Redesigning a three-helix minibinder against the Hfx-Cass5 integron cassette protein

The surface covered by this binder is one face of a helix on the target, together with part of a neighbouring strand and loop. It is mostly greasy and aromatic, with an arginine at one edge and a lysine nearby. The target is the Hfx-Cass5 domain-containing integron cassette protein from Gammaproteobacteria. All structures and outcomes below are computed, the outcomes coming from a model's own rating of the interface; nothing was measured.

Target sequence: MEIEEISKVEILDNEEMHIVLASGGKPGYQMIYREASEVYWDNERKSFKAPAPRKWSYADWFHHIVKVTHSCSIKLVLVNSTQWVNVPSEVKAGICAK
Starting binder sequence: SRELREVRRELRELRREVEEYRDVSHLGEKMLSFVKDLLDYAEENPAEAREYMRELREDFERFKREVARARAQ

This is the structural model for those sequences.
């Protein structure tokens, strides 16, 4: 089990949510496509990302990414130093409620 | 090094093959992105890049078979 601290949760102008890893991750994280559609690794941003919401909320996507990465033996961890960029307070509350 | 040159040659060949499937589905696009990332990674870690390349080759061969099956129906 690889433990990955989340350095930043950011919603970009294109409405994608990015979960940025403090470590910078590993190239093999690209293989997340084996476990789920629409959840991808962005090697330039060093993040797992979700698409702009259609049916699901951002909180739904966050929890889905945590579950998918866990199935890949990756445990994503929010820490006190995690930065929240362009994330509405209700979205952050939904993410942190688990 | 010889390992780096061999890995780069193999990755460039895989990139050429995967590129033909870039527009077939989003998965094709992501596999192409992965090959490109591995080309950069190989500069520092050729042995690890080769290991990832083998995994990606397996996934790509399966993807090609799935595409061929879908087109036959």
């Amino acid at each position: 089990m690889e433990i990955e601290e989340i350095s930043k949760v950011e919603i970009l102008d294109n409405e994608e949510m990015h979960i940025v890893l403090a470590s910078g991750g590993k190239p093999g994280y690209q293989m997340i496509y084996r476990e789920a559609s629409e959840v991808y690794w962005d090697n330039e941003r060093k993040s797992f990302k979700a698409p702009a919401p259609r049916k699901w909320s951002y909180a739904d996507w966050f929890h889905h990414i945590v579950k998918v990465t866990h199935s890949c033996s990756i445990k994503l961890v929010l820490v006190n130093s995690t930065q929240w960029v362009n994330v509405p307070s209700e979205v952050k509350a939904g993410i942190c409620a688990k | 090094s010889r390992e780096l040159r061999e890995v780069r040659r193999e990755l460039r060949e895989l990139r050429r093959e995967v590129e033909e499937y870039r527009d077939v589905s989003h998965l094709g696009e992501k596999m192409l992105s992965f090959v490109k990332d591995l080309l950069d990674y190989a500069e520092e870690n050729p042995a690890e890049a080769r290991e990832y390349m083998r995994e990606l080759r397996e996934d790509f061969e399966r993807f090609k078979r799935e595409v061929a099956r879908a087109r036959a129906q």

The target helix contributed Pro27, Gly28, Gln30, Met31, Tyr33 and Arg34; Tyr40 lay on the strand and Asn43 in the loop. The binder's second helix met them with His26, Leu27, Lys30, Met31, Phe34, Asp37 and Tyr41, and its third with Tyr52, Glu55 and Asp59. Each design below altered the template, meaning the best design so far. Mutations were carried forward only when the prediction improved.

1. The first design carried Leu27Met/Met31Tyr/Tyr52His/Glu55Asp. In the template, the binder's Leu27 and Met31 both packed against target Tyr33, Tyr52 covered Pro27 and Gly28, and Glu55 lay on Met31 while pairing its charge with Arg34. Predicted binding strength for this variant seemed far lower than for the template, which was retained. The model found no reliable placement for the complex, so no new contacts can be read. Aspartate's shorter side chain may have reached Met31 and Arg34 less well, but the four changes cannot be separated.

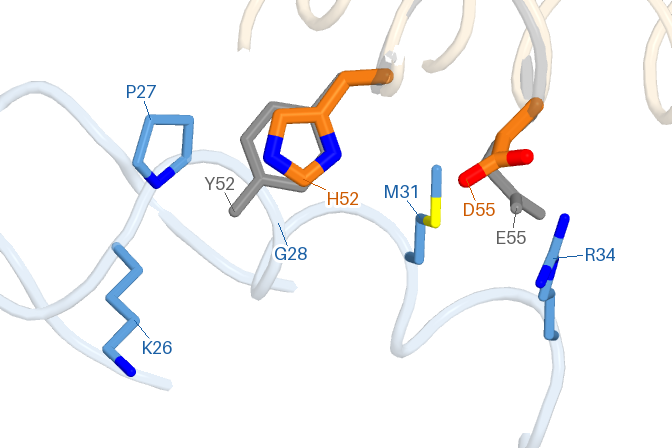
Tyr52His and Glu55Asp near target Pro27, Gly28, Met31 and Arg34 (blue), with old side chains in gray and new ones in orange, laid onto the earlier pose. The close-ups each come from a single predicted structure, whose polar contacts are dashed; some don't hold up in repeat predictions, and the text doesn't count them.

2. The next design combined Leu38Phe/Glu55Asp. Leu38, on the second helix, only grazed target Pro27; Glu55 held its place against Met31 and Arg34. Versus the template, this variant was probably much the weaker binder, by the model's estimate, and it was set aside. Its pose was too uncertain to show what the new residues touched. The shorter acid at 55 may again have been a handicap, though the bulkier ring at 38 could equally have mattered.

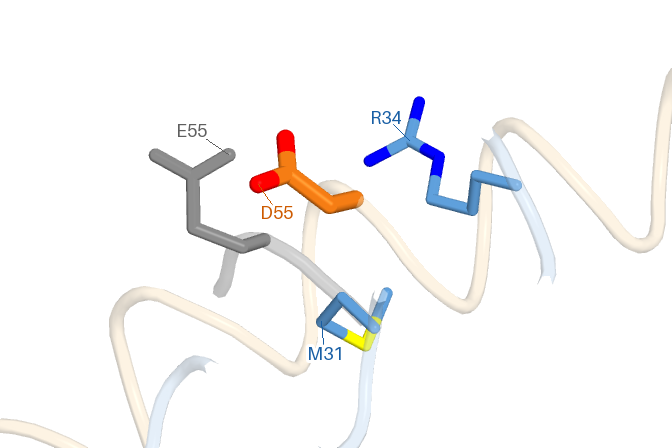
Glu55Asp beside target Met31 and Arg34.

3. Here the mutations were His26Ser/Met31Phe. Binder His26 had packed on target Tyr40, and binder Met31 on target Tyr33. Applied to this binder, the pair yielded a tighter predicted binder of the target and became the new template. Phe31 still packed on Tyr33, while Ser26 made only light contact with Ser37 and Tyr40. Elsewhere, the Lys30 side chain hydrogen-bonded to the backbone of Ser37 and no longer sat close to the like-charged Lys49, and Tyr52 now reached Met31. A nonpolar ring facing Tyr33 may have helped, but the two mutations were not tested apart.

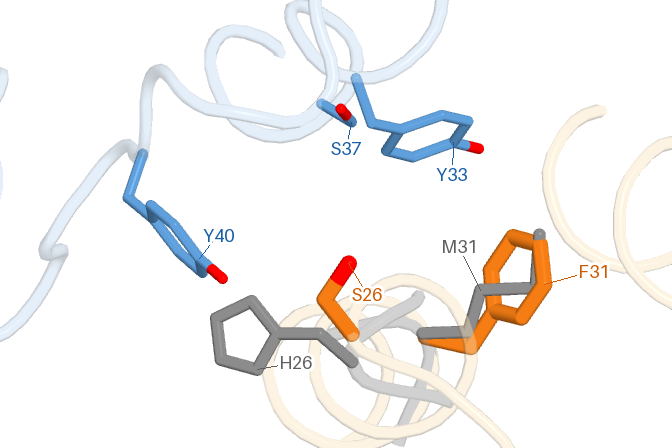
His26Ser and Met31Phe near target Tyr33, Ser37 and Tyr40.

4. Leu27Ala/Tyr41His came next. Leu27 packed on target Tyr33, and Tyr41, further along the same helix, packed on Pro27. For this variant, predicted binding to the target was much lower, and the template stood. No dependable pose emerged. Both replacements are smaller than the originals, so less nonpolar surface may have been left to cover Tyr33 and Pro27.

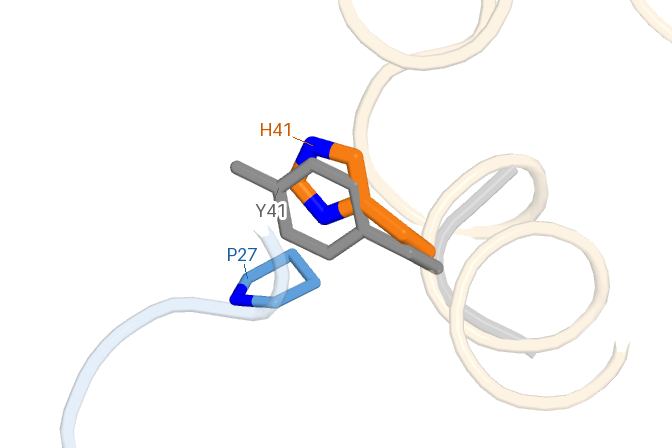
Tyr41His beside target Pro27, laid onto the earlier pose.

5. This design paired Phe31Tyr/Asp37Ser. Phe31 lay against target Tyr33; Asp37 hydrogen-bonded to Gln30 and packed on Asn43. The predicted verdict was a badly impaired binder, and neither mutation was kept. The model could not settle the complex, leaving the new contacts unknown. Tyrosine adds a polar hydroxyl to the ring at 31, and serine is smaller than aspartate; either may have contributed.

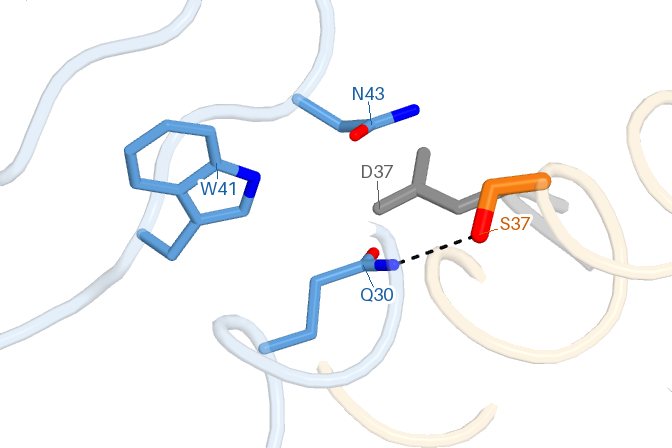
Asp37Ser near target Gln30, Trp41 and Asn43.

6. Tyr41Gln/Glu55Asp returned to two positions already described. Tyr41 still packed on target Pro27, and Glu55 on Met31 with a salt bridge to Arg34. Predicted binding strength seemed far lower than for the template, which remained in place. Again, no trustworthy interface was modelled. Glutamine offers Pro27 a polar chain in place of an aromatic ring, a plausible but unisolated cause.

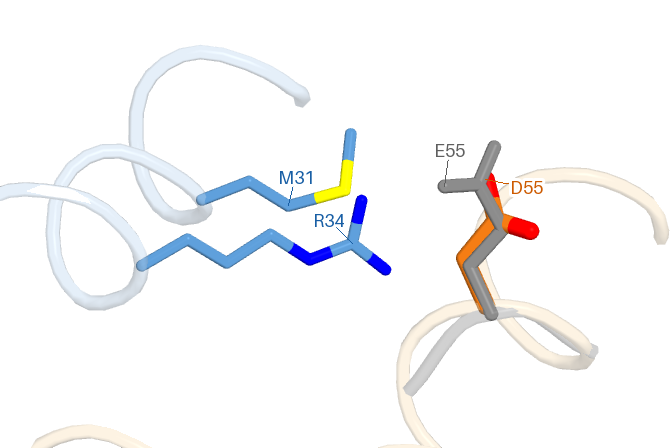
Glu55Asp beside target Met31 and Arg34, laid onto the earlier pose.

7. The mutations were Asp37Pro/Tyr52Glu. Asp37 held its hydrogen bond to target Gln30 and its contact with Asn43, while Tyr52 covered Pro27, Gly28 and Met31. Versus the template, the variant was probably a far weaker binder, according to the prediction, and was discarded. It had no well-defined pose. Proline tends to disrupt helices, and position 37 lies within one; the charge introduced at 52 may also have been costly.

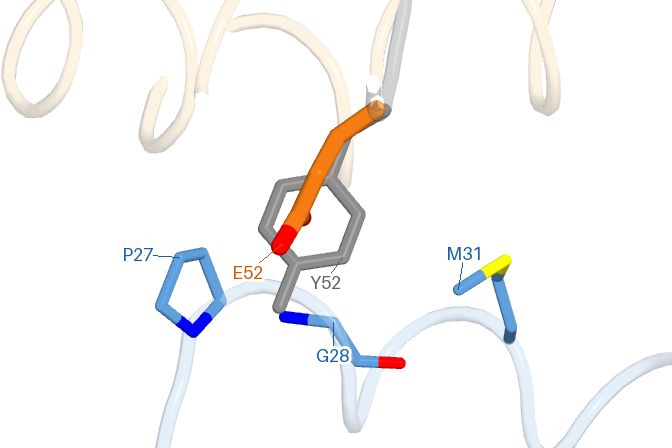
Tyr52Glu near target Pro27, Gly28 and Met31, laid onto the earlier pose.

8. Phe34Met/Asn45Asp followed. Phe34 sat centrally in the second helix, packing on target Gly28, Gln30, Met31 and Tyr33; Asn45, in a binder loop, had no steady contact with the target. Applied to this binder, the pair yielded a much looser predicted binder, so the template was unchanged. The new contacts could not be resolved. Loss of the aromatic ring at 34 is a reasonable suspect, since Asn45 lay off the interface.

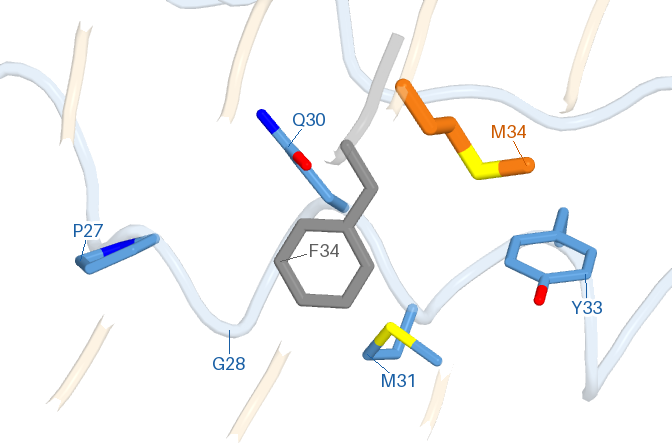
Phe34Met near target Pro27, Gly28, Gln30, Met31 and Tyr33.

9. This design carried Ser33Met/Glu55Tyr. Ser33 hydrogen-bonded to target Gln30, and Glu55 packed on Met31 and paired with Arg34. For this variant, predicted binding was far lower, and both mutations were dropped. The model gave no firm placement. A broad ring at 55 may have fitted less well than a slender side chain, but Ser33Met confuses the comparison.

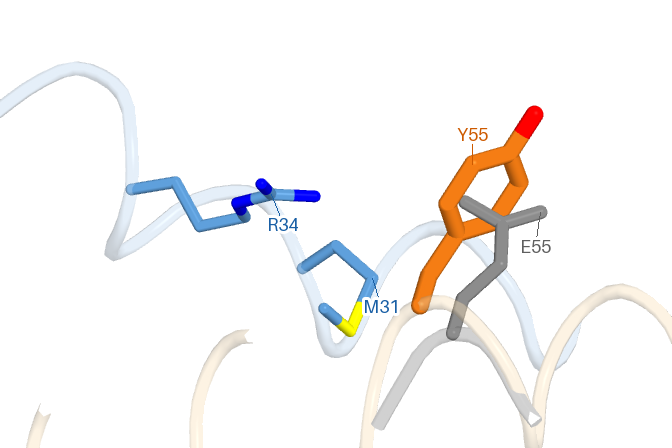
Glu55Tyr beside target Met31 and Arg34.

10. Asp37Phe/Glu55Met replaced two acidic residues with nonpolar ones. Asp37 had hydrogen-bonded to target Gln30 and touched Asn43; Glu55 had packed on Met31 and formed a salt bridge with Arg34. The predicted verdict was an improved binder, and both mutations entered the template. Phe37 packed on Pro27 and Gln30. Met55 packed on Met31 and Arg34, with its backbone hydrogen-bonded to Arg34. The Tyr52 side chain gained a hydrogen bond to the backbone of Gly28, and Ser26 now packed on Tyr40. In exchange, Ser33 lost its hydrogen bond to Gln30, Phe34 its contact with Tyr33, and Lys30 its bond to Ser37, returning close to Lys49. Added nonpolar cover may have outweighed the lost polar contacts.

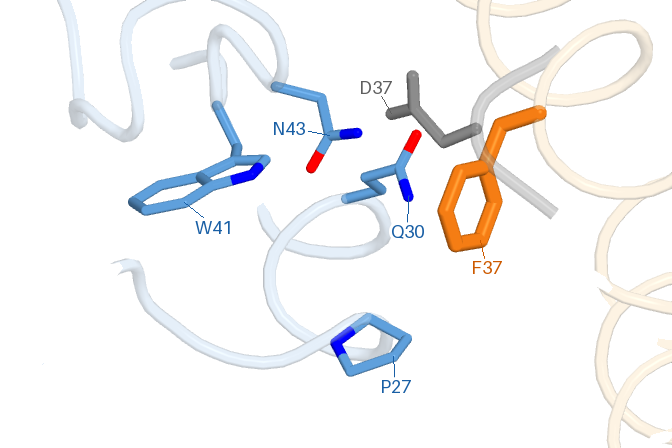
Asp37Phe near target Pro27, Gln30, Trp41 and Asn43.

11. Four mutations were combined: Phe37Trp/Tyr52Phe/Leu56Gln/Asp59Asn. Phe37 packed on target Pro27 and Gln30; Tyr52 covered Pro27, Gly28 and Met31 and hydrogen-bonded to the backbone of Gly28; Leu56 brushed Tyr33; and Asp59 hydrogen-bonded to Tyr33 and paired with Arg34. Predicted binding strength seemed far lower than for the template, which was kept. No reliable pose was available. Asparagine lacks the charge needed for a salt bridge with Arg34, though any of the four could be responsible.

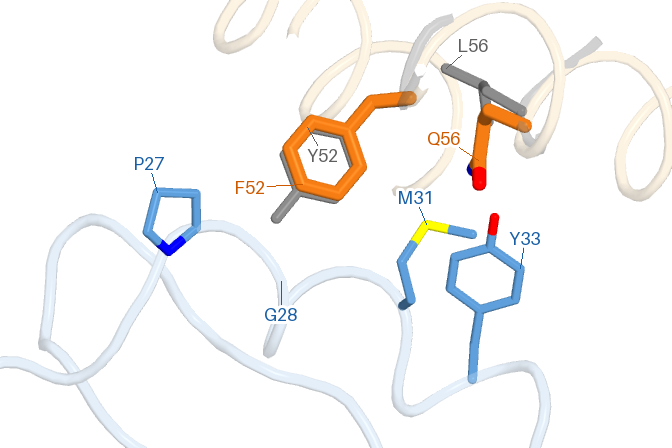
Tyr52Phe and Leu56Gln near target Pro27, Gly28, Met31 and Tyr33, laid onto the earlier pose.

12. Leu27Tyr/Phe37Ser/Met55Tyr/Asp59Phe came next. Leu27 packed on target Tyr33, Phe37 on Pro27 and Gln30, and Met55 on Met31 and Arg34, while Asp59 bonded to Tyr33 and Arg34. Versus the template, this was probably a much weaker binder, again a prediction, and nothing was carried forward. The modelled complex was too uncertain to interpret. Phenylalanine at 59 removes the negative charge facing Arg34, one possible reason among several.

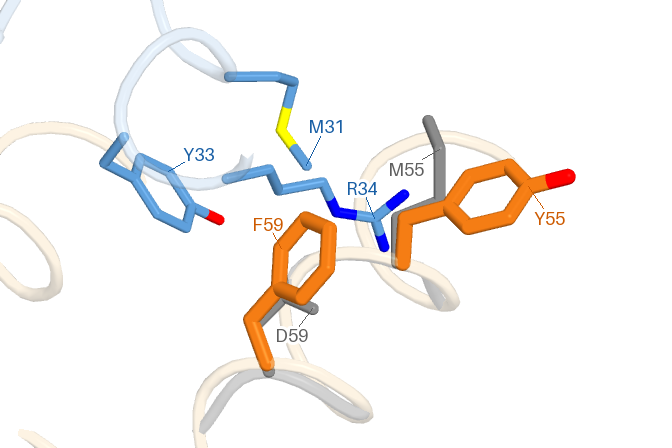
Met55Tyr and Asp59Phe near target Met31, Tyr33 and Arg34, laid onto the earlier pose.

13. Ser26His/Phe37Asp restored the starting residues at both positions. Ser26 packed on target Tyr40, and Phe37 on Pro27 and Gln30. Applied to this binder, the pair yielded a far looser predicted binder, and the template held. This time the contacts were visible: His26 had no lasting contact with the target, while Asp37 hydrogen-bonded to Gln30 and Asn43 and packed on Asn43, but no longer covered Pro27. Losing that nonpolar contact may have cost more than the hydrogen bonds returned.

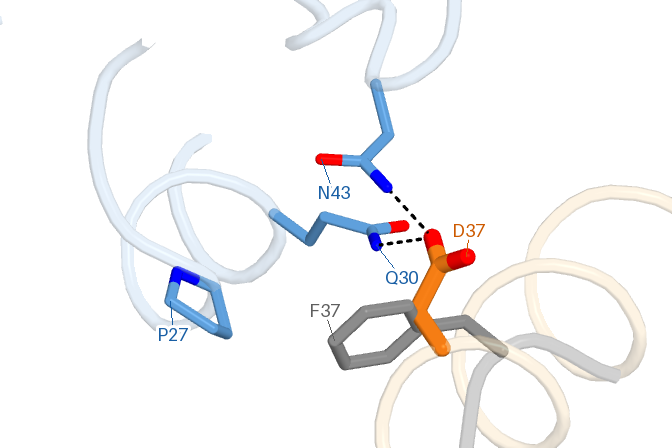
Phe37Asp near target Pro27, Gln30 and Asn43.

14. The next pair was Phe31Leu/Asp59Trp. Phe31 packed on target Tyr33; Asp59 hydrogen-bonded to Tyr33 and formed a salt bridge with Arg34. For this variant, predicted binding was far lower, and the template stayed as it was. Its new contacts could not be established. Tryptophan cannot replace the charge of Asp59, and leucine lacks the ring of Phe31; the data do not separate these effects.

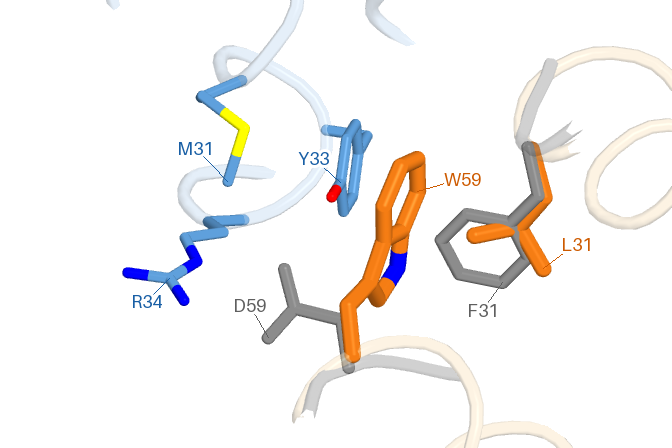
Phe31Leu and Asp59Trp near target Met31, Tyr33 and Arg34, laid onto the earlier pose.

15. Leu27Phe/Phe37Gln altered two contact residues of the second helix, Leu27 against target Tyr33 and Phe37 against Pro27 and Gln30. The predicted verdict was a severely impaired binder, and the mutations were rejected. Yet Phe27 packed on both Tyr33 and Tyr40, and Gln37 packed on Pro27 and Asn43 while hydrogen-bonding to Gln30 and Asn43. Only Ser26's packing on Tyr40 disappeared. These contacts do not explain so large a drop.

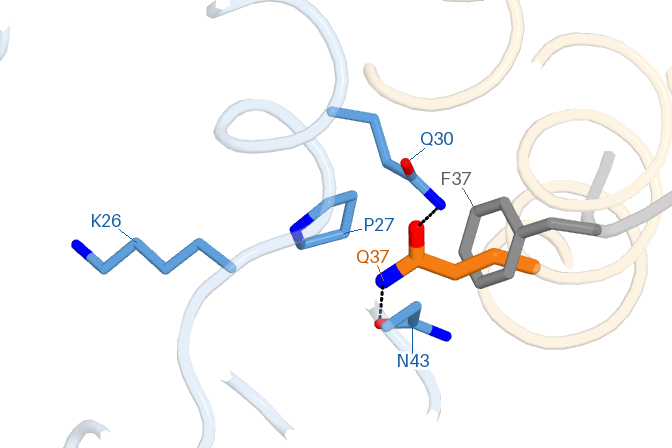
Phe37Gln near target Lys26, Pro27, Gln30 and Asn43.

16. This design carried Glu3Met/Ser26His/Lys30Ser/Asp40Glu. Ser26 and Lys30 both packed on target Tyr40, with Lys30 also close to the like-charged Lys49; Glu3 and Asp40 had no steady contact with the target. Predicted binding strength seemed lower than for the template, which was retained. His26 and Ser30 both still packed on Tyr40, and Met3 and Glu40 remained clear of the target. The contacts offer no clear reason for the decline.

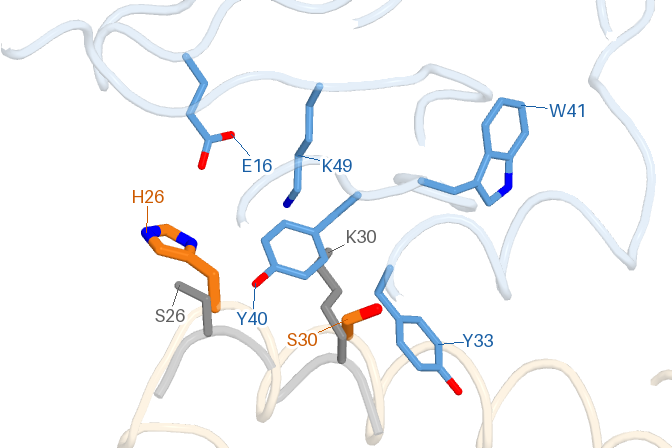
Ser26His and Lys30Ser near target Glu16, Tyr33, Tyr40, Trp41 and Lys49.

17. Tyr52Thr/Met55Pro changed two neighbours on the third helix. Tyr52 covered target Pro27, Gly28 and Met31, with a side-chain hydrogen bond to the backbone of Gly28; Met55 packed on Met31 and Arg34. Versus the template, the variant was probably a far weaker binder, as modelled, and was abandoned. No convincing pose was obtained. Proline within a helix is a likely source of trouble, and threonine also gives up tyrosine's ring.

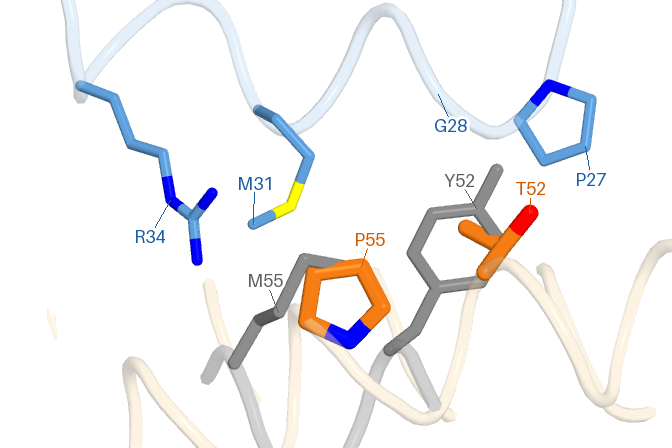
Tyr52Thr and Met55Pro near target Pro27, Gly28, Met31 and Arg34.

18. Here the mutations were Leu56Phe/Asp59Pro. Leu56 lightly touched target Tyr33, and Asp59 bonded to both Tyr33 and Arg34. Applied to this binder, they yielded a much looser predicted binder, leaving the template untouched. The interface could not be modelled with confidence. Proline removes the charge at 59 and may also disturb the helix, but the larger ring at 56 was not tested alone.

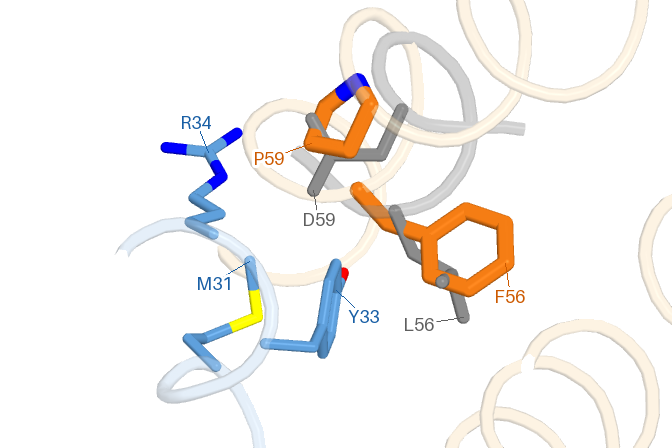
Leu56Phe and Asp59Pro near target Met31, Tyr33 and Arg34, laid onto the earlier pose.

19. Glu3Met/Glu6Arg/Arg22Lys/Asp23Gly lay in the first helix and the loop after it, where none of the original residues had a steady contact with the target. For this variant, predicted binding was higher, and all four mutations were carried forward. The new residues did not touch the target either. At the interface, Lys30 now hydrogen-bonded to and packed on Gln30, no longer sitting close to Lys49, and Phe34 regained Tyr33. How such distant mutations brought this about is not evident from the contacts.

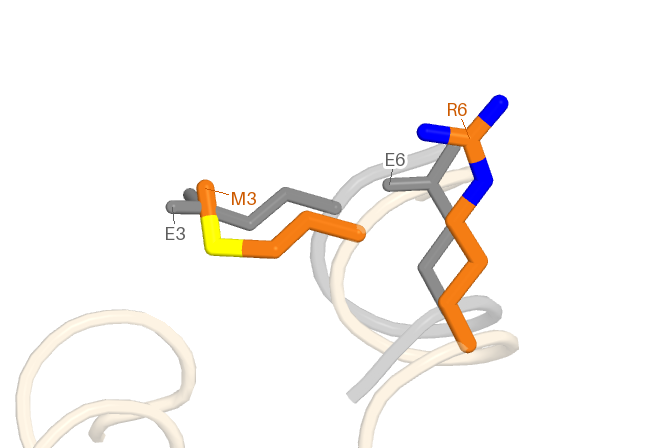
Glu3Met and Glu6Arg on the binder, with no target residue close enough to be drawn.

This last design was the overall best, predicted to bind far better than the starting one. It combined Glu3Met, Glu6Arg, Arg22Lys, Asp23Gly, His26Ser, Met31Phe, Asp37Phe and Glu55Met.

Final binder sequence: SRMLRRVRRELRELRREVEEYKGVSSLGEKFLSFVKFLLDYAEENPAEAREYMRMLREDFERFKREVARARAQ

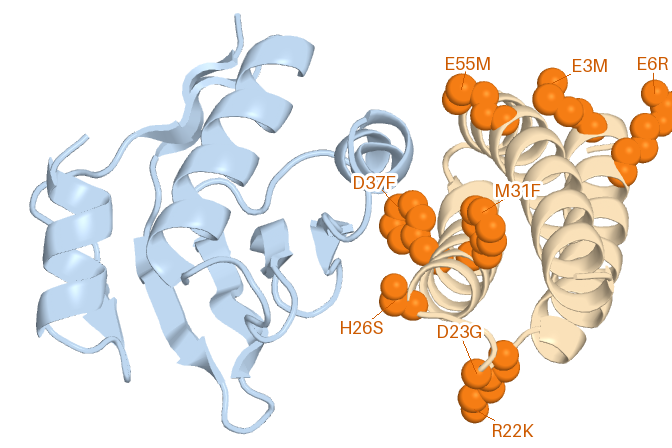
The whole final complex, with the target in pale blue, the binder in pale orange and the side chains that differ from the start as orange spheres.

What does this target want from a binder? The predictions favor a nonpolar second helix, with Leu27, Phe31 and Phe34 against Tyr33, and Phe37 and Tyr41 over Pro27. At 31, phenylalanine was retained where tyrosine and leucine were not; at 37, it was retained over aspartate, serine, glutamine and tryptophan. Lys30 is best kept, since its side chain bonds to Gln30 and to the backbone of Trp41 in the final model. A small serine at 26 is favored over histidine.

On the third helix, the predictions favor Tyr52 over Pro27, Gly28 and Met31, a slender nonpolar methionine at 55, and an acid at 59 to meet Tyr33 and Arg34. Glu58 also pairs with Arg34 in the final model. Substitutions to avoid are proline within either contacting helix, uncharged residues at 59, and aspartate or tyrosine at 55. Because every design combined mutations, these preferences remain provisional at any single position. The gain from mutations far from the interface is a reminder that contacts alone do not account for every prediction.